Designing a nanobody against SqdX

The surface this nanobody covers on SqdX, a protein from an unclassified Faecalibacterium, is mostly helical. It runs along a helix near the N terminus, where charged and polar side chains give way to alanines and larger hydrophobic residues, and takes in a loop and parts of neighboring helices.

The target sequence is: MTVEDRQKCRAALWHWKLIERQTDPRNLSWAQALRRTAAYYERRDPIRAGILKERYRRHRTEEQVLEELHIGRTTYQKANTDLMSTLAVYAAQEGAL

The starting nanobody is: QVQLVESGGGLVQAGGSLRLSCAASGSTLSIDYMGWYRQAPGKQRDFLAVIVNGSLTFYADSVKGRFTISRDNAKNTAYLQMNSLKVEDTAVYYCAAVLEGDSMTEYWGQGTQVTVSS

This is the structural model for those sequences.
């Protein structure tokens, strides 16, 4: 995953609630990629699903997320890397990347 | 430390245009993305637009087709071109930036007032 792709995925995650409400064709591919990313983790990984919810949908601070999920910073950082990689794969499949 | 300074606000008639600028400064800057928000009195701060790496943009539906975000990476400056302004666009406009390597820590400007009269 390139630096540029990672930057786009971070921006898409942070603006997830906005992107999912948009009808702009440029956002539809990102909205679908985000939806697929969430669906992938929903039943497989409560830590990554929790980060998607608490960090990227609710915009809680990183400290609040660490406390809520009972995880350390290293686990959180690895989970974010995995979220970015998964989103990048789906975004490429949807034509957003 | 990063400082953001917005400029270009003012009074404009409905149907008119304004161009906002946001200059980011600091000793060493590696900005991941920059964005524009606004806040009308008594309302929550609303997202308008974001630009990533000079090429990827997202817009709120309320401003799609009327506002254009752009960025000069060499100057660490973001711009918001606002066309076909409406009275409903009256607000304080804020610039935000996220630095590369930061865990979504947003830096905010002081805001610039835009007032659209009919």
């Amino acid at each position: 995953m390139t630096v540029e792709d990672r930057q786009k995925c971070r921006a898409a995650l942070w603006h997830w609630k906005l992107i999912e409400r948009q009808t702009d064709p440029r956002n539809l591919s990102w909205a679908q990629a985000l939806r697929r990313t969430a669906a992938y983790y929903e039943r497989r990984d409560p830590i990554r699903a929790g980060i998607l919810k608490e960090r990227y949908r609710r915009h809680r601070t990183e400290e609040q997320v660490l406390e809520e999920l009972h995880i350390g910073r290293t686990t959180y950082q690895k989970a974010n890397t995995d979220l970015m990689s998964t989103l990048a794969v789906y975004a490429a499949q949807e034509g957003a990347l | 430390q990063v400082q953001l300074v917005e400029s270009g606000g003012g009074l404009v008639q409905a149907g008119g245009s304004l161009r906002l600028s946001c200059a980011a400064s600091g000793s060493t800057l590696s900005i991941d993305y920059m964005g524009w928000y606004r806040q009308a009195p008594g309302k929550q701060r609303d997202f308008l637009a974001v630009i990533v790496n000079g090429s990827l943009t997202f817009y709120a539906d309320s401003v799609k087709g009327r506002f254009t975000i752009s960025r000069d990476n060499a100057k660490n400056t973001a711009y918001l071109q606002m066309n076909s302004l409406k009275v409903e666009d009256t607000a304080v406009y804020y610039c935000a930036a996220v630095l590369e390597g930061d865990s979504m820590t947003e830096y905010w400007g002081q805001g610039t007032q835009v007032t659209v009269s009919s």

Numbering is sequential along each chain and follows no antibody scheme. All structures here are computed, and every outcome comes from comparing modelled interfaces, with nothing measured.

At the start, the binder's CDR1 meets target Q7, R10 and A11. CDR2 spreads from target E4 to W30, CDR3 reaches R10, W14 and R55, and the framework touches L18 and the loop around Q22. Each trial mutates the baseline, the best design so far.

Is the V52S+D102E variant predicted to bind better or worse than the baseline? Worse. Binder V52, in CDR2, rests against target Q7 and K8, while D102, in CDR3, only grazes R10. The variant has no reliable pose, so its contacts cannot be read. Serine may be too small and polar to replace valine, but the two mutations cannot be judged separately.

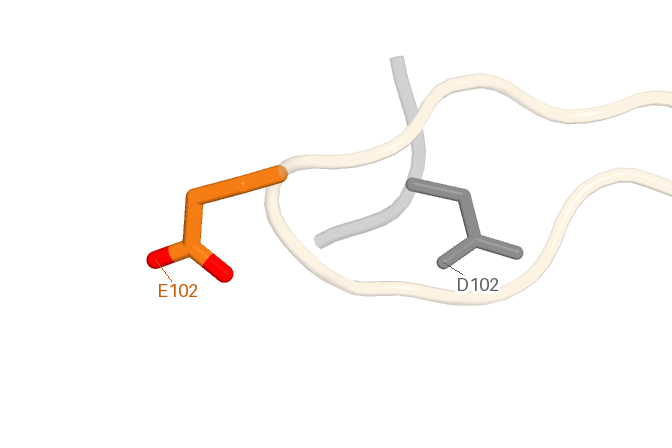
D102E is laid onto the earlier pose, with the old side chain gray and the new one orange; target residues, blue in these close-ups, are too distant to be drawn here. These views use one predicted model apiece and draw its polar contacts as dashes; the text follows the consensus of the predictions, so the two can differ.

Say we put F58Y into the binder: gain, loss, or no real change? A predicted loss. Binder F58, in CDR2, lies against target A11, A12, I19 and W30, and with tyrosine the model finds no convincing pose. The only addition is a hydroxyl, which suggests that this hydrophobic patch lacks either room or a hydrogen-bond partner for it.

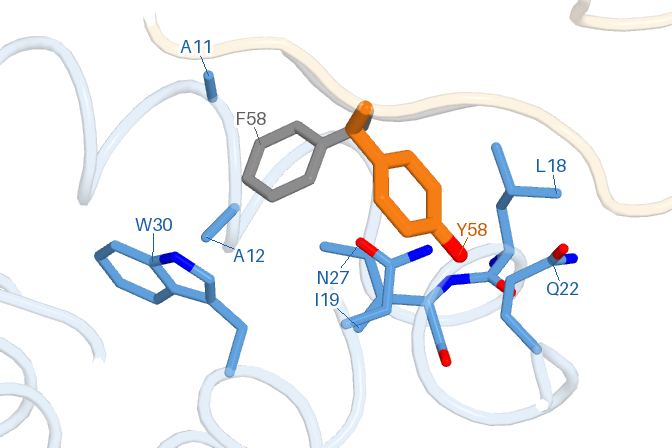
F58Y is laid onto the earlier pose among target A11, A12, I19 and W30.

Does D32N disrupt the modelled association with the target? No, it is about the same, and the baseline stays. Binder D32, in CDR1, hydrogen-bonds to target Q7 and forms a salt bridge with R10, whereas neutral asparagine only brushes both. Binder Y33 also loses contact with target A11, and D102 sits near the like charge of target E62. A new hydrogen bond from binder E100 to Q7 may help compensate.

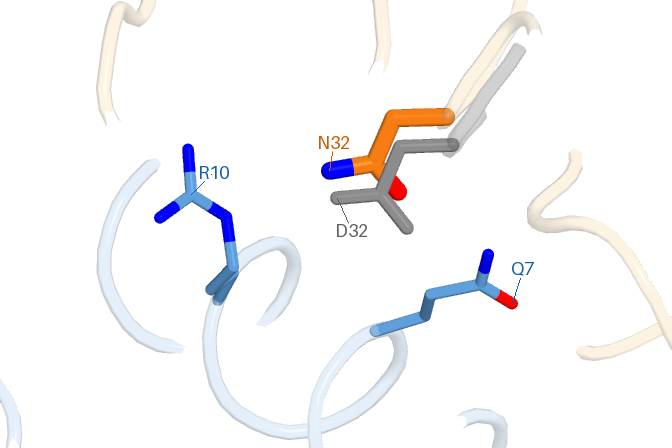
D32N is shown beside target Q7 and R10.

Would you call Y33V+D102L a gain or a loss? The prediction is a loss. Before the change, binder Y33 in CDR1 covers target A11 and D102 lies at the fringe of R10; afterward, no pose can be trusted. Valine might not reach as far as the ring does, though removing the charge at 102 could also matter.

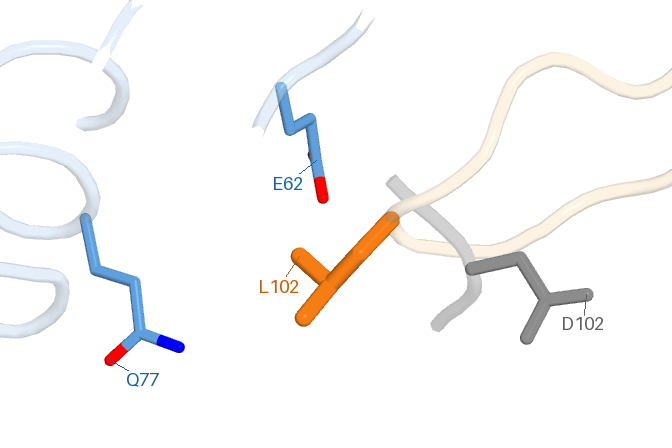
D102L is shown with target E62 and Q77.

Should we expect S55Y+S103I to bind better or worse? Worse. Binder S55, in CDR2, scarcely meets target K8, and S103, in CDR3, hydrogen-bonds to target R55 through its backbone. Both small side chains become bulky, and the placement of the binder becomes uncertain. Crowding or a changed loop shape is plausible at either site.

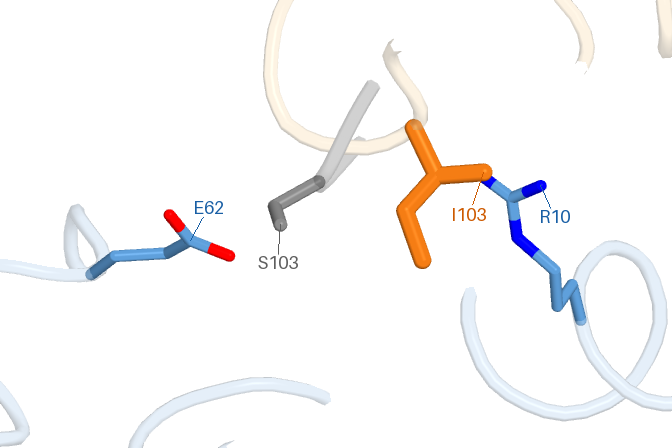
S103I is laid onto the earlier pose near target R10 and E62.

Suppose we make E106L: does binding rise, fall, or hold? It is predicted to rise by a large margin, and this variant becomes the baseline. Binder E106, in CDR3, hydrogen-bonds to target W14, while leucine packs against that tryptophan. The backbones of binder L99 and G101 gain hydrogen bonds to target R10 and R6, respectively. Binder K64 gains a salt bridge to target D24, although Y59 leaves target R26. A nonpolar neighbor probably suits the broad indole ring and lets CDR3 settle against the arginines.

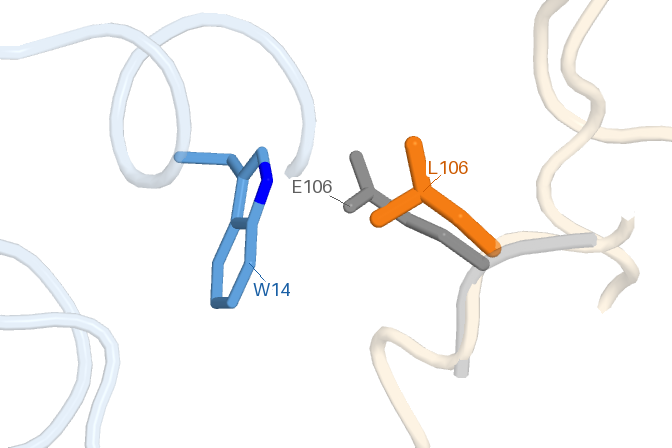
E106L is shown against target W14.

Does L56P disturb the association? Yes, severely, in the prediction. Binder L56, in CDR2, lies against target K8 and W30, and proline keeps no stable contact. The pose shifts as well: binder D32 loses its hydrogen bond to target Q7, and F58 leaves N27, despite a new bond from binder Y37 to target H15. Proline lacks leucine's reach and restricts the backbone, and either could be responsible.

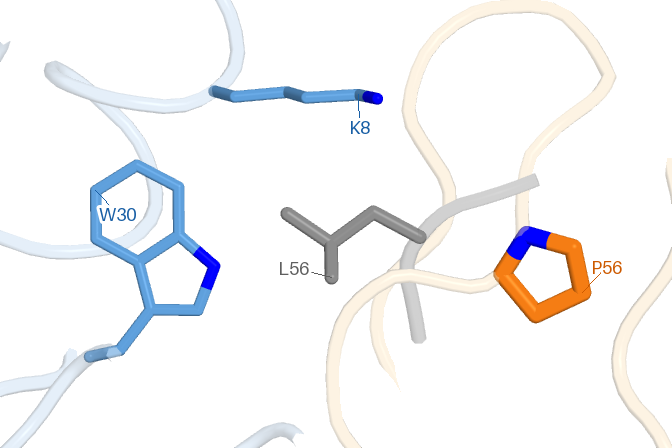
L56P is shown with target K8 and W30.

In your view, is Y33E a gain or a loss? A loss, as computed. Binder residue 33 trades its packing on target A11 for a hydrogen bond to H15. Although other contacts appear, binder L99, G101 and S103 lose backbone hydrogen bonds to target R6 and R10. A new polar bond seems a poor exchange for covering the alanine and keeping CDR3 in place.

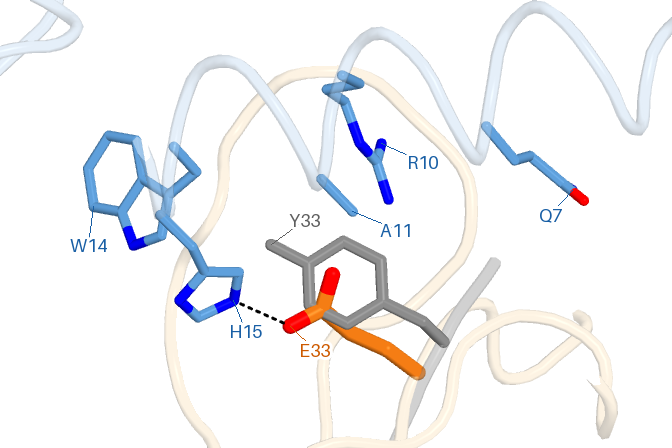
Y33E is shown among target Q7, R10, A11, W14 and H15.

Will N53T bind better or worse than the baseline? Far worse, the model predicts. Binder N53, in CDR2, makes only glancing contact with target E4 and Q7, yet the threonine variant has no dependable pose. Such light contacts do not explain the result. Asparagine tolerates backbone angles that threonine resists, so it may be supporting the turn of the loop.

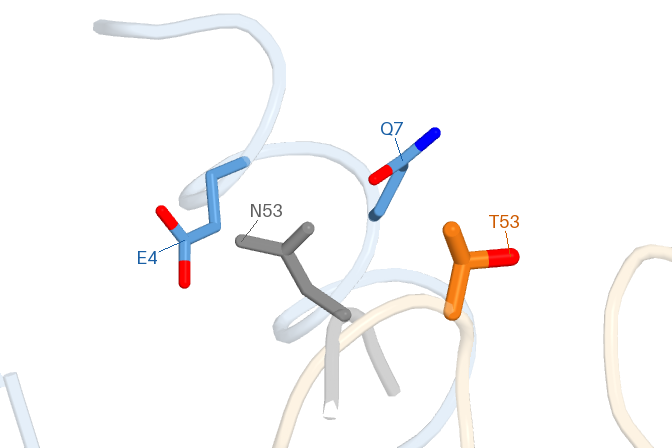
N53T is shown near target E4 and Q7.

Say we introduce V52G: gain, loss, or little change? A large predicted loss. Glycine removes the binder side chain that rests on target Q7 and K8, and no clear pose emerges. Even polar residues such as glutamine and lysine have carbon stems for a valine to lean on. Glycine presumably leaves these uncovered and loosens CDR2.

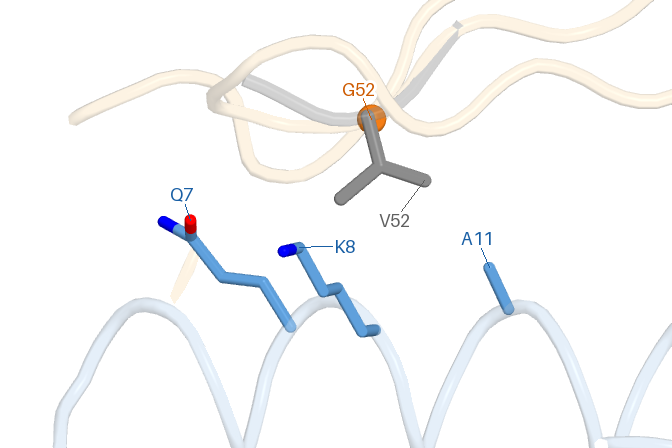
V52G is laid onto the earlier pose beside target Q7, K8 and A11.

Does N53I disrupt the association? Yes, the modelled association is much weaker. Isoleucine packs against target E4 and Q7, which the binder's asparagine hardly reaches, but the CDR3 backbone loses hydrogen bonds to target R6 and R10. More local contact therefore need not make a better interface. Isoleucine and threonine both branch close to the backbone, which fits the idea that loop shape matters here.

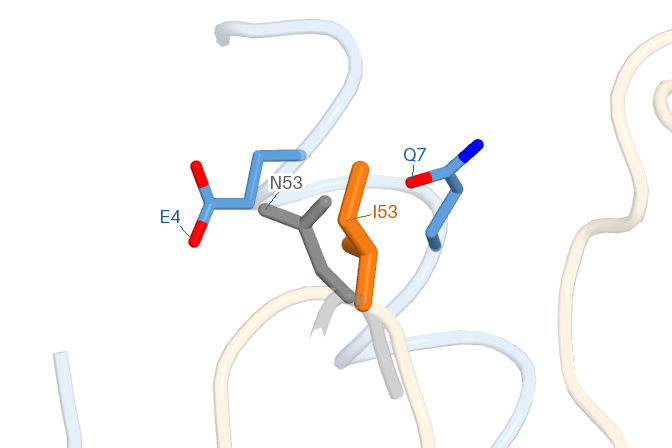
N53I is shown with target E4 and Q7.

Would you judge D32E+G101D a gain or a loss? It appears to be a large loss in predicted binding. The longer acid at binder position 32 keeps the salt bridge to target R10 but gives up Q7. In CDR3, G101 hydrogen-bonds through its backbone to target R6 and R10, whereas aspartate makes no lasting contact, and the salt bridge from binder K64 to target D24 also goes. Glycine's flexibility may count for more than an opposite charge near these arginines, though neither mutation is tested alone.

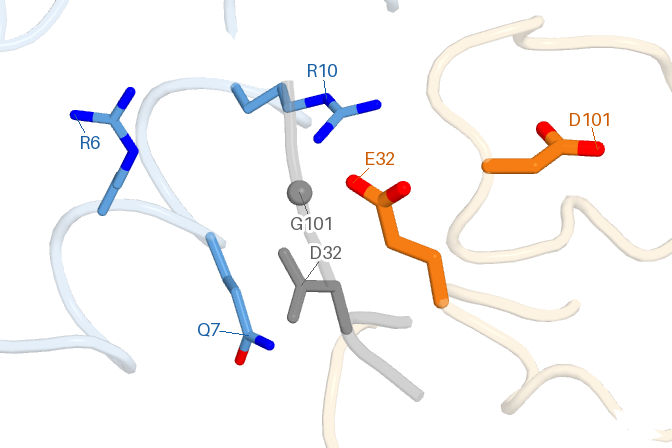
D32E+G101D is shown with target R6, Q7 and R10.

Is V52N expected to bind better or worse? Much worse. A polar amide replaces the binder valine lying against target Q7 and K8, and the model cannot place the variant with confidence. Together with the glycine result and the pair containing serine, this suggests that the site needs a compact nonpolar side chain.

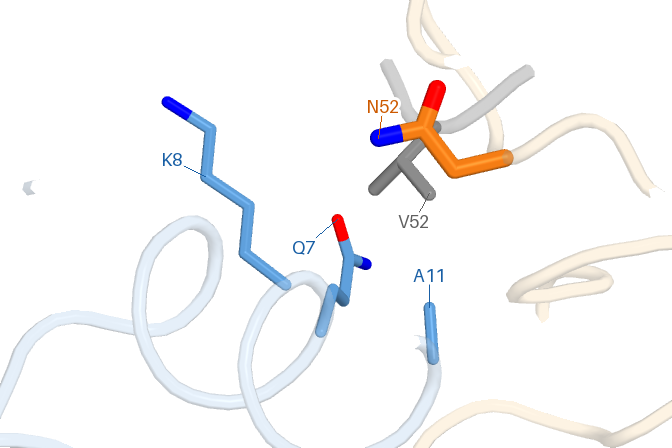
V52N is shown beside target Q7, K8 and A11.

Suppose we build in Y33R: gain, loss, or no difference? A large loss is predicted. Arginine touches target A11, as the binder's tyrosine does, and binder E100 gains a hydrogen bond to target Q7. Yet the CDR3 backbone bonds to target R6 and R10 lost with glutamate are lost again. Either charge seems to unsettle this site, and a positive one may also be repelled by R10.

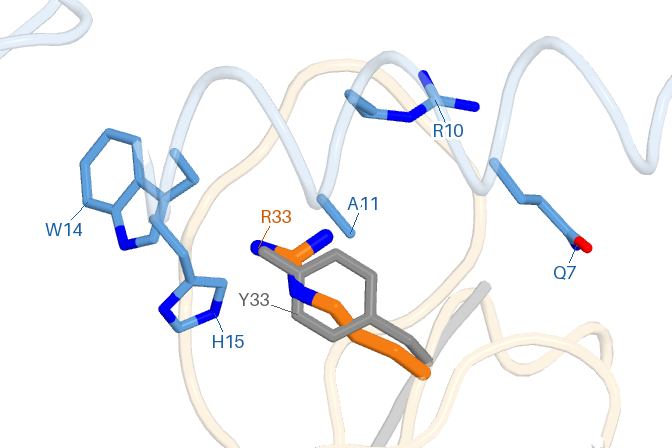
Y33R is shown among target Q7, R10, A11, W14 and H15.

Does Y33M+D102Q disrupt the association? No, it is predicted to promote it, and both mutations join E106L in the baseline. Binder M33 keeps the tyrosine's contact with target A11 and adds R10. Binder residue 102 gives up a salt bridge with target R6 to lie against Q77 and hydrogen-bond to its backbone. Binder M104 and L106 lose packing on target R10 and W14, respectively. Both new side chains find plausible partners, so neither can take sole credit.

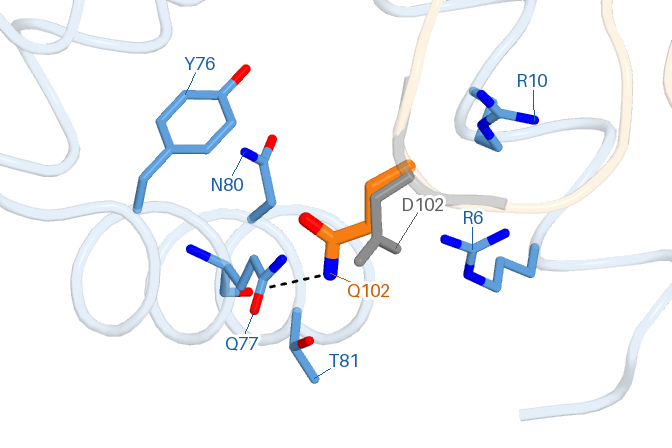
D102Q is shown with target R6, R10, Y76, Q77, N80 and T81.

What is your verdict on M33F, gain or loss? A predicted gain, and it enters the baseline. Binder F33 keeps methionine's contacts with target R10 and A11 and extends to H15. Binder D32 gains a salt bridge to target R6, and M104 returns to R10 and bonds to R55 through its backbone, while K64 loses packing on target D24. A broad, uncharged ring seems to fill this site well.

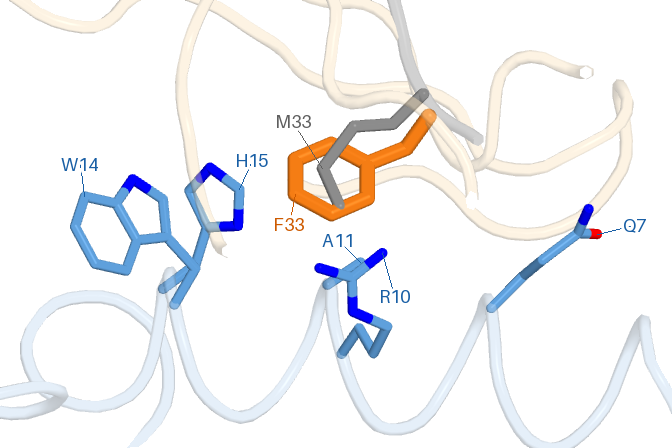
M33F is shown among target Q7, R10, A11, W14 and H15.

Is Y59D+S103R predicted to bind better or worse than the baseline? Worse. Binder position 59, in CDR2, keeps its backbone hydrogen bond to target Q22, and position 103 keeps its own to R10. The new arginine forms a salt bridge with target E62 but also approaches the positive charge of R73. That repulsion or the missing tyrosine ring could be the cost, but the contacts do not settle it.

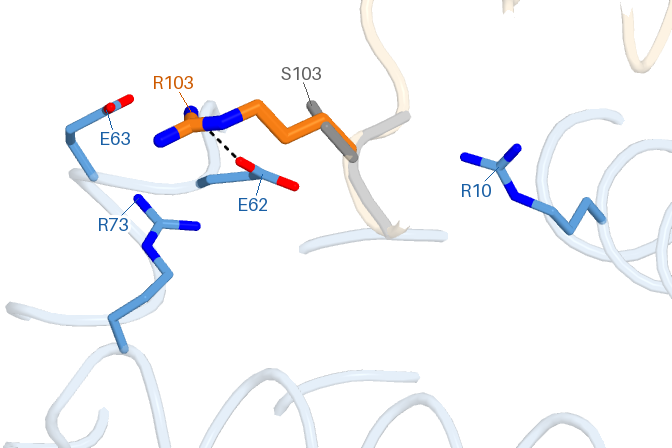
S103R is shown with target R10, E62, E63 and R73.

The best design overall carries Y33F+D102Q+E106L. It is predicted to bind far better than the starting nanobody, and its modelled interface is confident.

Its sequence is: QVQLVESGGGLVQAGGSLRLSCAASGSTLSIDFMGWYRQAPGKQRDFLAVIVNGSLTFYADSVKGRFTISRDNAKNTAYLQMNSLKVEDTAVYYCAAVLEGQSMTLYWGQGTQVTVSS

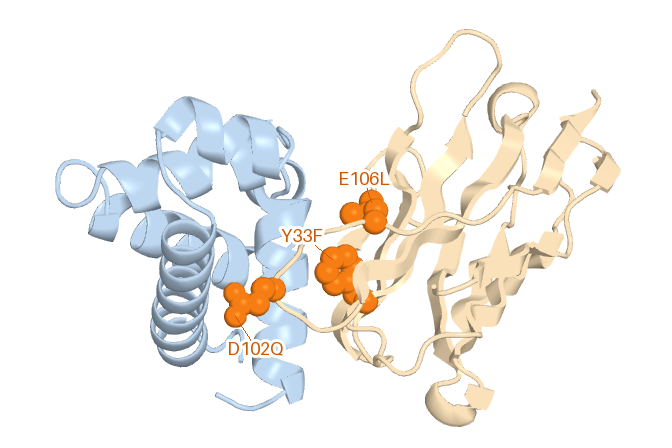
The whole final complex is shown with the target pale blue, the binder pale orange, and the side chains that differ from the start as orange spheres.

What, then, does this target want? The predictions favor nonpolar cover along its N-terminal helix. On the binder, that means phenylalanine at 33 over target R10, A11 and H15, leucine at 106 against W14, and valine at 52 against Q7 and K8. Binder L56 and F58 extend the cover to target W30, while F47 and V50 lie against H15.

The predictions also favor a CDR3 whose backbone, at binder L99, G101 and S103, can hydrogen-bond to target R6 and R10. Binder D32 pairs with those same arginines, although asparagine there does about as well in the starting design. Glutamine at 102 suits target Q77, with the caveat that it is only tested alongside another mutation.

The modelled outcomes argue against a charge at binder position 33, glycine or a polar residue at 52, threonine or isoleucine in place of N53, proline at 56, and a hydroxyl on F58. Larger side chains at 101 and 103 look risky too, though that evidence comes only from paired mutations. Above all, the predictions favor new contacts that leave the CDR3 backbone seated against the target's arginines.